Biochemist: The target is a signal transduction protein from a Thermoprotei archaeon.

Target sequence: MKLPVMVREVMTPTIVSVDASASVKDAANLMLEKGIGSVIVMEGEKPVGIMTERDILKRVVVKGLDPATTKVKEVMSSPLVTVKADTYIVDASRIMAEKNIRRLLVVEDSKAVGIVTEKDLLRALNSYLALGLKI

Starting minibinder: MKKISKEELEEQIEFLEELLAFIRIFIEMLKKRIKEEPNEEDEEMIEELEKKLEILEKKLRKFKEELEKM

Predicted starting complex, target first:
């Protein structure tokens, strides 16, 4: 029994995104529509950042900015940190810890193929904890 | 009773060592987060992970002692 699980096995294999020139309001509506807490920010086909519910709260609402006129690129988190899909989850966890971030963009052959989150890694950890406690 | 081969015991030891490393990374990550944003849920998670870490460290020690007898 081994723990060589790769990011592709635990990631969310879809990208939900907005253009960098989109309004914060548009990004928030997309988050609500999809039931998700973050969206990838794109310039053309290039992922350039991430917009989270927390970014909206601390950088738009608390600052008194208007979500309808504030552009996502002005308040998004950047740069994106990426990992390859064949990265082991322990190594992905180390990257998140070292950079103090909770999400990584997953790439394969220079294409964004998914997102892996701290919650995804915790879910995997809990599964292995159950196994370890039983042996 | 429990009849496992030397090879199976060695595999379980490797698994436990990897699992312990994984737990320690998560504890480190949560402790860094608490310093920036105190959070009761994260504090409870750290306590739970530390308790499980202790249990698994004891289990790993017992498995290593058993391997030495083989």
């Amino acid at each position: 029994m081994k723990l060589p699980v790769m990011v592709r096995e635990v990631m969310t294999p879809t990208i939900v995104s907005v253009d960098a020139s989109a309004s914060v309001k548009d990004a928030a509506n997309l988050m609500l529509e999809k039931g998700i807490g973050s969206v990838i920010v794109m310039e053309g086909e290039k992922p350039v950042g991430i917009m989270t519910e927390r970014d909206i709260l601390k950088r738009v609402v608390v600052k008194g900015l208007d979500p309808a006129t504030t552009k996502v690129k002005e308040v998004m988190s950047s740069p994106l940190v990426t990992v390859k899909a064949d990265t082991y989850i322990v190594d992905a966890s180390r990257i998140m810890a070292e950079k103090n971030i909770r999400r990584l963009l997953v790439v394969e052959d220079s294409k964004a193929v998914g997102i892996v989150t701290e919650k995804d890694l915790l879910r995997a950890l809990n599964s292995y904890l159950a196994l370890g406690l039983k042996i | 009773m429990k009849k496992i081969s030397k090879e199976e015991l060695e595999e379980q030891i490797e698994f436990l060592e990897e699992l312990l490393a994984f737990i320690r990374i998560f504890i480190e990550m949560l402790k860094k987060r608490i310093k920036e944003e105190p959070n009761e849920e994260d504090e409870e998670m750290i306590e739970e992970l530390e308790k499980k870490l202790e249990i698994l460290e004891k289990k790993l020690r017992k498995f290593k002692e058993e391997l030495e007898k083989m």

Structural biologist: All structures and binding effects here are computed predictions, not experimental measurements.

Biochemist: What does E14D+I25N+K32N+F63Y do to the binder?

Structural biologist: It is predicted to improve binding, and becomes the parent sequence. Like isoleucine, N25 lies against target S93 and R94, but its amide adds hydrogen bonds to S93 and the V90 backbone. Y63 trades packing on target I135 for a hydrogen bond to its backbone, D14 reaches target M1, and N32 preserves a bond to target A97. The new hydrogen bonds plausibly help, though no edit is isolated.

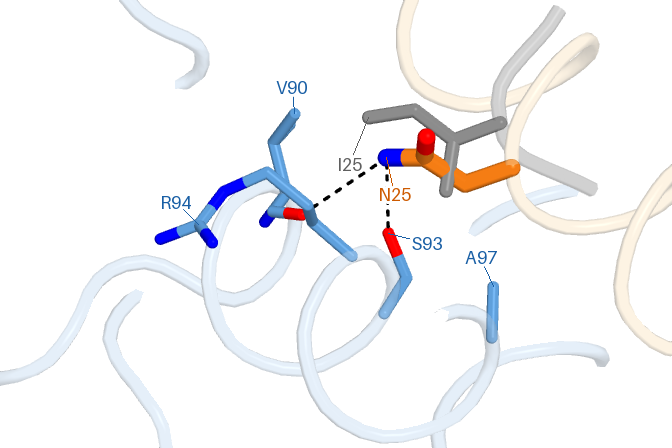
I25N, with the old side chain gray, the new one orange, and target V90, S93, R94 and A97 blue. Dashes in these pictures mark polar contacts in a single prediction; the text counts only contacts that most of the models share.

Biochemist: How does L16N+F26Y+L56I compare with that parent?

Structural biologist: Computed binding goes down sharply. Y26 loses phenylalanine's contacts with target E118 and L121, perhaps because its hydroxyl fits poorly among the leucines there. Polar N16 gives up target I135, as do binder Q12 and F15, and I56 loses target G132.

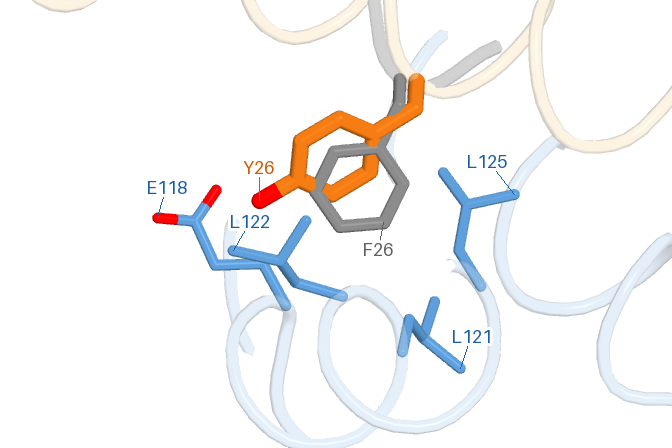
F26Y beside target E118, L121, L122 and L125.

Biochemist: And Q12V+F26T+R33D+K59F?

Structural biologist: That variant is far inferior by the score. Small T26 reaches only L125 in the target's leucine patch. V12 loses target I135, and F59 cannot replace lysine's hydrogen bonds to the L133 and I135 backbone. D33 swaps a salt bridge to target E118 for one to R102, but now sits near E118's like charge.

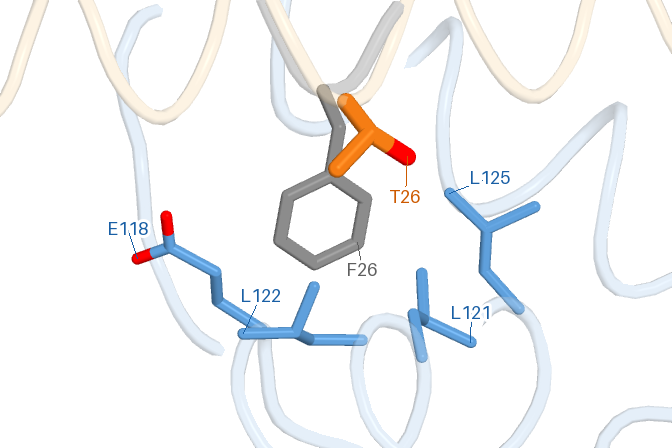
F26T with target E118, L121, L122 and L125.

Biochemist: What about A21F+M29F+E37D+K59I?

Structural biologist: It is predicted to be severely damaging. No reliable binding arrangement emerges, so I can only reason from the parent. A rigid ring may not fit where M29 meets target M96 and A97, shortening E37 may strain its salt bridge to target R54, and I59 lacks lysine's hydrogen-bonding amine.

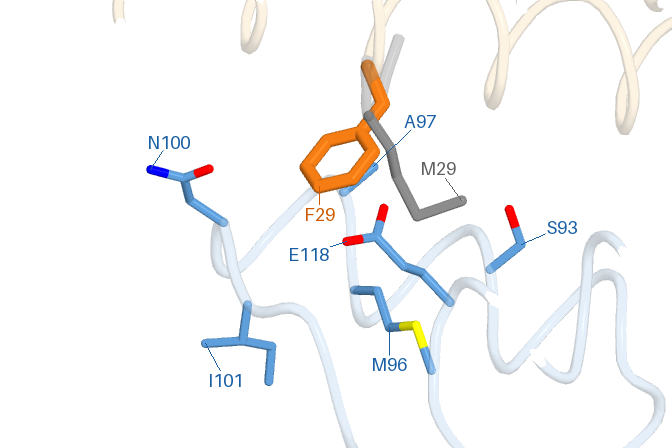
M29F among target S93, M96, A97 and E118.

Biochemist: How does L16F+L19F+K59H fare?

Structural biologist: It is computed to be strongly unfavorable. F19 adds contacts with target L3 and L125, but F16 and H59 disengage from the target's C-terminal end, and binder Q12 and F15 lose contacts there too. Extra aromatic packing apparently cannot compensate for loosening that end.

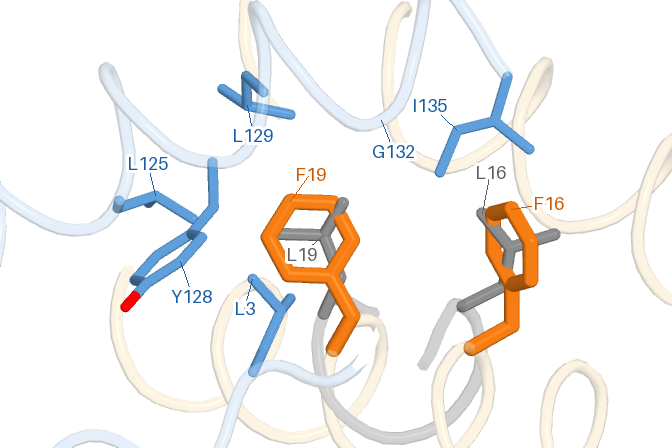
L19F+L16F near target L3, L125, Y128, L129 and I135.

Biochemist: What happens with M1L+L16M+L56I+Y63K?

Structural biologist: Computed binding is essentially unchanged, so the parent stays. M16 still covers target I135, and I56 retains target G132 and L133, suggesting that similar hydrophobic side chains can serve here. K63 loses tyrosine's hydrogen bond without an evident net cost. Binder position 1 has no stable contact either way.

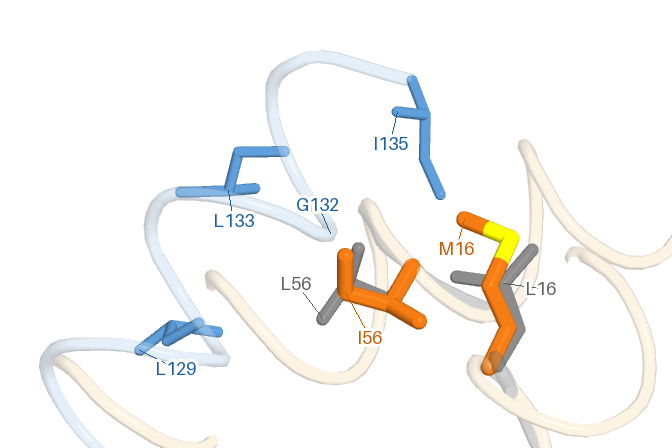
L56I+L16M beside target L129, G132, L133 and I135.

Biochemist: And E11D+F15I+E18S+E36R?

Structural biologist: This variant is predicted to impair binding. The F15 ring spans both ends of the target chain, touching M1 and L3 as well as Y128, L131, G132 and I135, whereas isoleucine only grazes that site. R36 also loses glutamate's salt bridge to target R54. These losses may outweigh the hydrogen bond S18 gains to the target's L3 backbone.

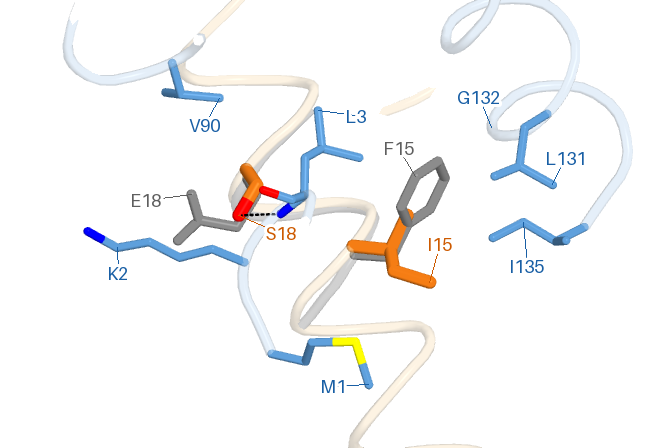
F15I+E18S with target M1, K2, L3, L131 and I135.

Biochemist: What does F15W+E28M+N32D give?

Structural biologist: Computed binding goes down a long way. W15 keeps most of phenylalanine's partners, and M28 still meets target A97. However, D32 loses the hydrogen bond to that alanine's backbone, plausibly because aspartate lacks asparagine's donor group, and binder Q12 and Y63 lose their holds on target I135. The contacts only partly explain so large a drop.

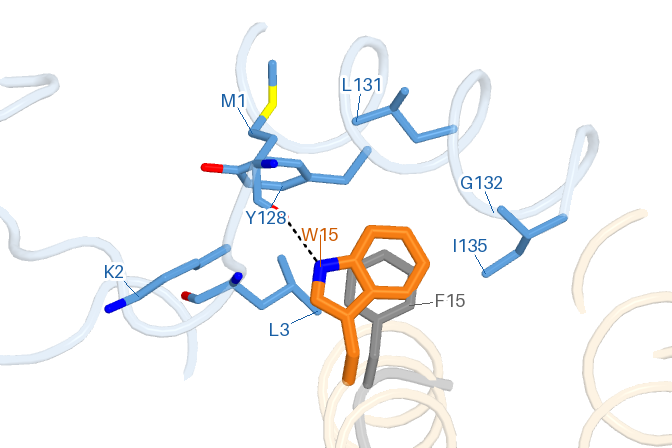
F15W among target K2, L3, Y128, L131, G132 and I135.

Biochemist: How about L30R+N32E+E37Q+K52W?

Structural biologist: It is inferior by the score. R30 gains a salt bridge to target E118, and W52 keeps lysine's contacts with target L129 and L133. But E32 loses the bond to target A97, and neutral Q37 reduces the salt bridge with target R54 to a hydrogen bond. Either could contribute, as could packing lost elsewhere.

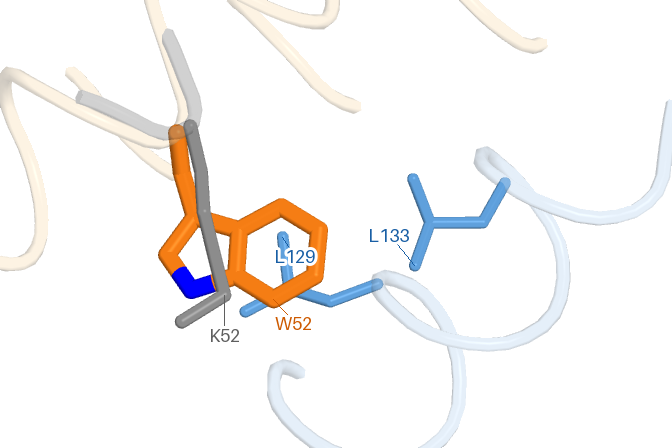
K52W beside target L129 and L133.

Biochemist: What is the prediction for I13V+F22L+F26M?

Structural biologist: It is predicted to be tolerated, with no gain to carry forward. L22 retains only target L125 from phenylalanine's broad footprint, while flexible M26 keeps target L121, L122 and L125. Binder I23 and M29 pick up contacts with target L125 and S93, respectively, which may compensate. V13 lies outside the interface.

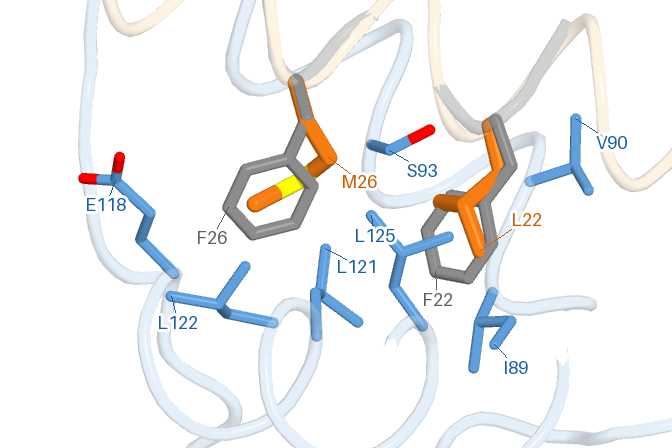
F22L+F26M with target I89, V90, S93, L121, L122 and L125.

Biochemist: And for Q12E+D14L+F15M?

Structural biologist: That combination is computed to be unfavorable. M15 merely brushes target M1, L14 loses its contact with that residue, and binder E12 and L16 no longer hold target I135. As with isoleucine, the loss of packing suggests that position 15 benefits from a flat ring.

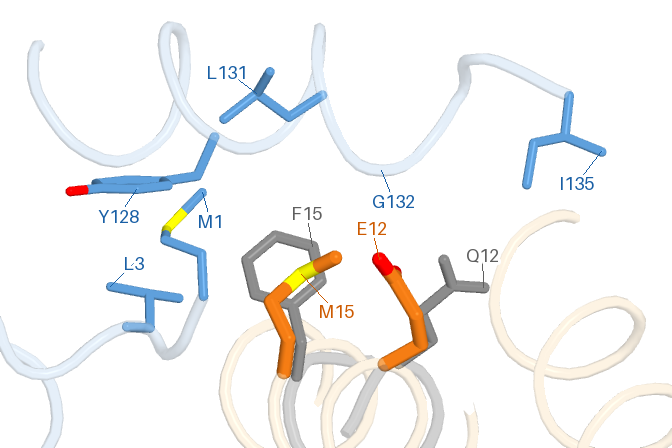
F15M+Q12E near target M1, L3, Y128, L131 and I135.

Biochemist: What comes of F26M+R33M+L49Y?

Structural biologist: Computed binding goes up, and this becomes the parent sequence. Where leucine hardly reaches the target, Y49 extends from the binder's second helix onto target L122, L125 and L129 and hydrogen-bonds to N126. M26 holds the leucine patch and adds target S93. M33 gives up the salt bridge to target E118 but rests against R102 without charge repulsion. Since F26M also appears in a neutral variant, I suspect the other two edits, without being able to separate them.

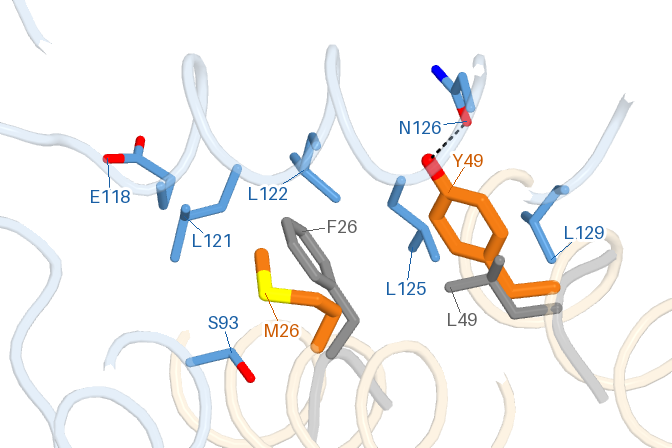
F26M+L49Y among target S93, L121, L122, L125, N126 and L129.

Biochemist: On that parent, what does K35A+N39S+E65R do?

Structural biologist: It is about equal by the score, and is not kept. None of these positions engages the target steadily before or after, which fits the lack of effect.

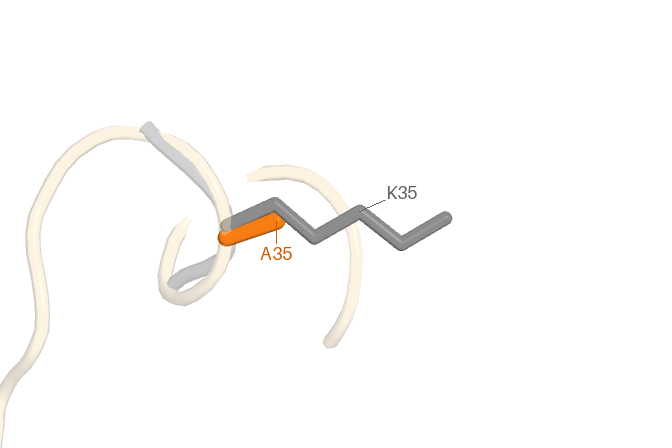
K35A, with no target residue near enough to draw.

Biochemist: And E11R+A21R+F22L?

Structural biologist: Computed binding holds roughly level, leaving the parent in place. L22 keeps target L3, I89, V90 and L125 but loses S93, L121 and A124. R21 now leans on target V90, while position 11 remains marginal. Leucine again seems adequate at 22, although accompanying edits could mask a cost.

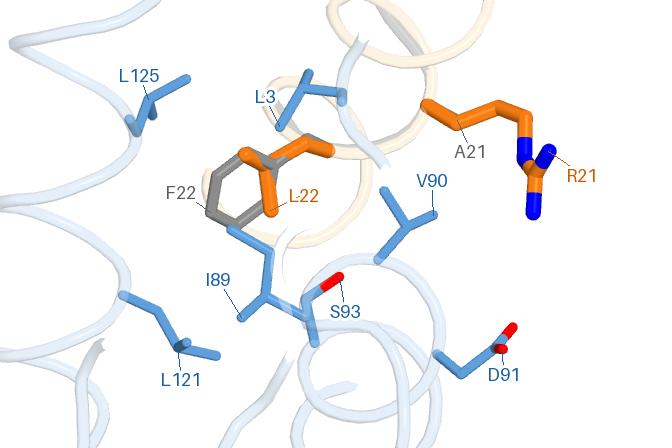
F22L+A21R beside target L3, I89, V90, S93 and L125.

Biochemist: How does D14N+N25Q+I55V come out?

Structural biologist: It is predicted to be damaging. Q25 still lies against target S93 and R94 but loses the hydrogen bonds to S93 and the V90 backbone. V55 keeps target L133, and position 14 has no stable contact in either sequence. The likeliest explanation is that glutamine's extra methylene moves the amide out of position.

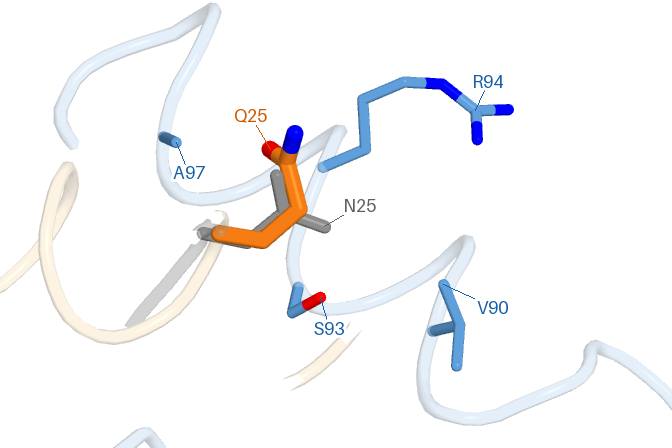
N25Q with target V90, S93, R94 and A97.

Biochemist: What about M26P+L30R+E36P+L56S?

Structural biologist: It is predicted to impair binding greatly, and the binder cannot be placed with confidence. Prolines at 26 and 36 probably disrupt the first helix. The edits also replace side chains that, in the parent, cover the target's leucine patch, pair with its K58, and rest on its G132 and L133.

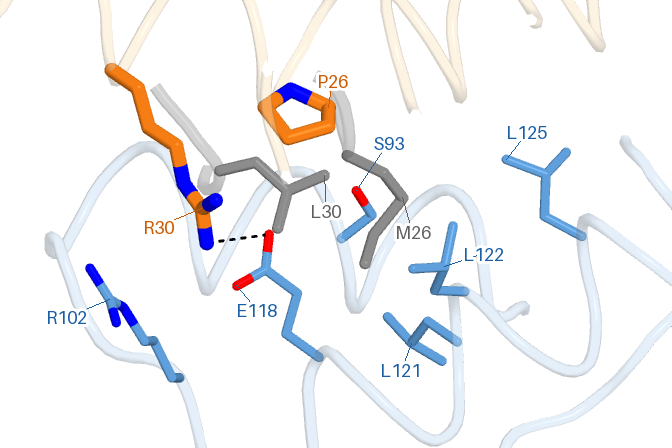
M26P+L30R near target S93, R102, E118, L121, L122 and L125.

Biochemist: Which sequence is best overall?

Structural biologist: The one carrying E14D+I25N+F26M+K32N+R33M+L49Y+F63Y. It is superior to the start by the score, and its interface is confidently predicted.

Final sequence: MKKISKEELEEQIDFLEELLAFIRNMIEMLKNMIKEEPNEEDEEMIEEYEKKLEILEKKLRKYKEELEKM

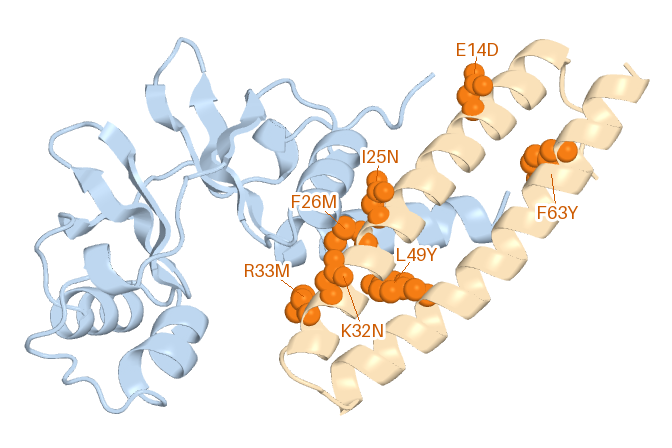
The whole final complex, with the target pale blue, the binder pale orange, and side chains that differ from the start as orange spheres.

Biochemist: What does this target want from a binder?

Structural biologist: The predictions favor hydrophobic coverage edged by well-placed polar groups, though every variant combines edits, so individual preferences are inferred. On the binder's first helix, that means phenylalanine at 15 between the target's two ends, leucine or methionine at 16, phenylalanine or leucine at 22, and methionine or phenylalanine at 26 against target L121, L122 and L125. Tyrosine at 49 extends that coverage and bonds to target N126, and uncharged methionine at 33 appears to suit target R102.

For polar contacts, they favor asparagine at 25 for target V90 and S93, lysine at 59 for the target's C-terminal backbone, and glutamates at 36 and 37 near target K58 and R54. They disfavor variants that replace binder F15 or K59, lengthen N25, put tyrosine or threonine at 26, make 32 acidic, or introduce proline into the first helix.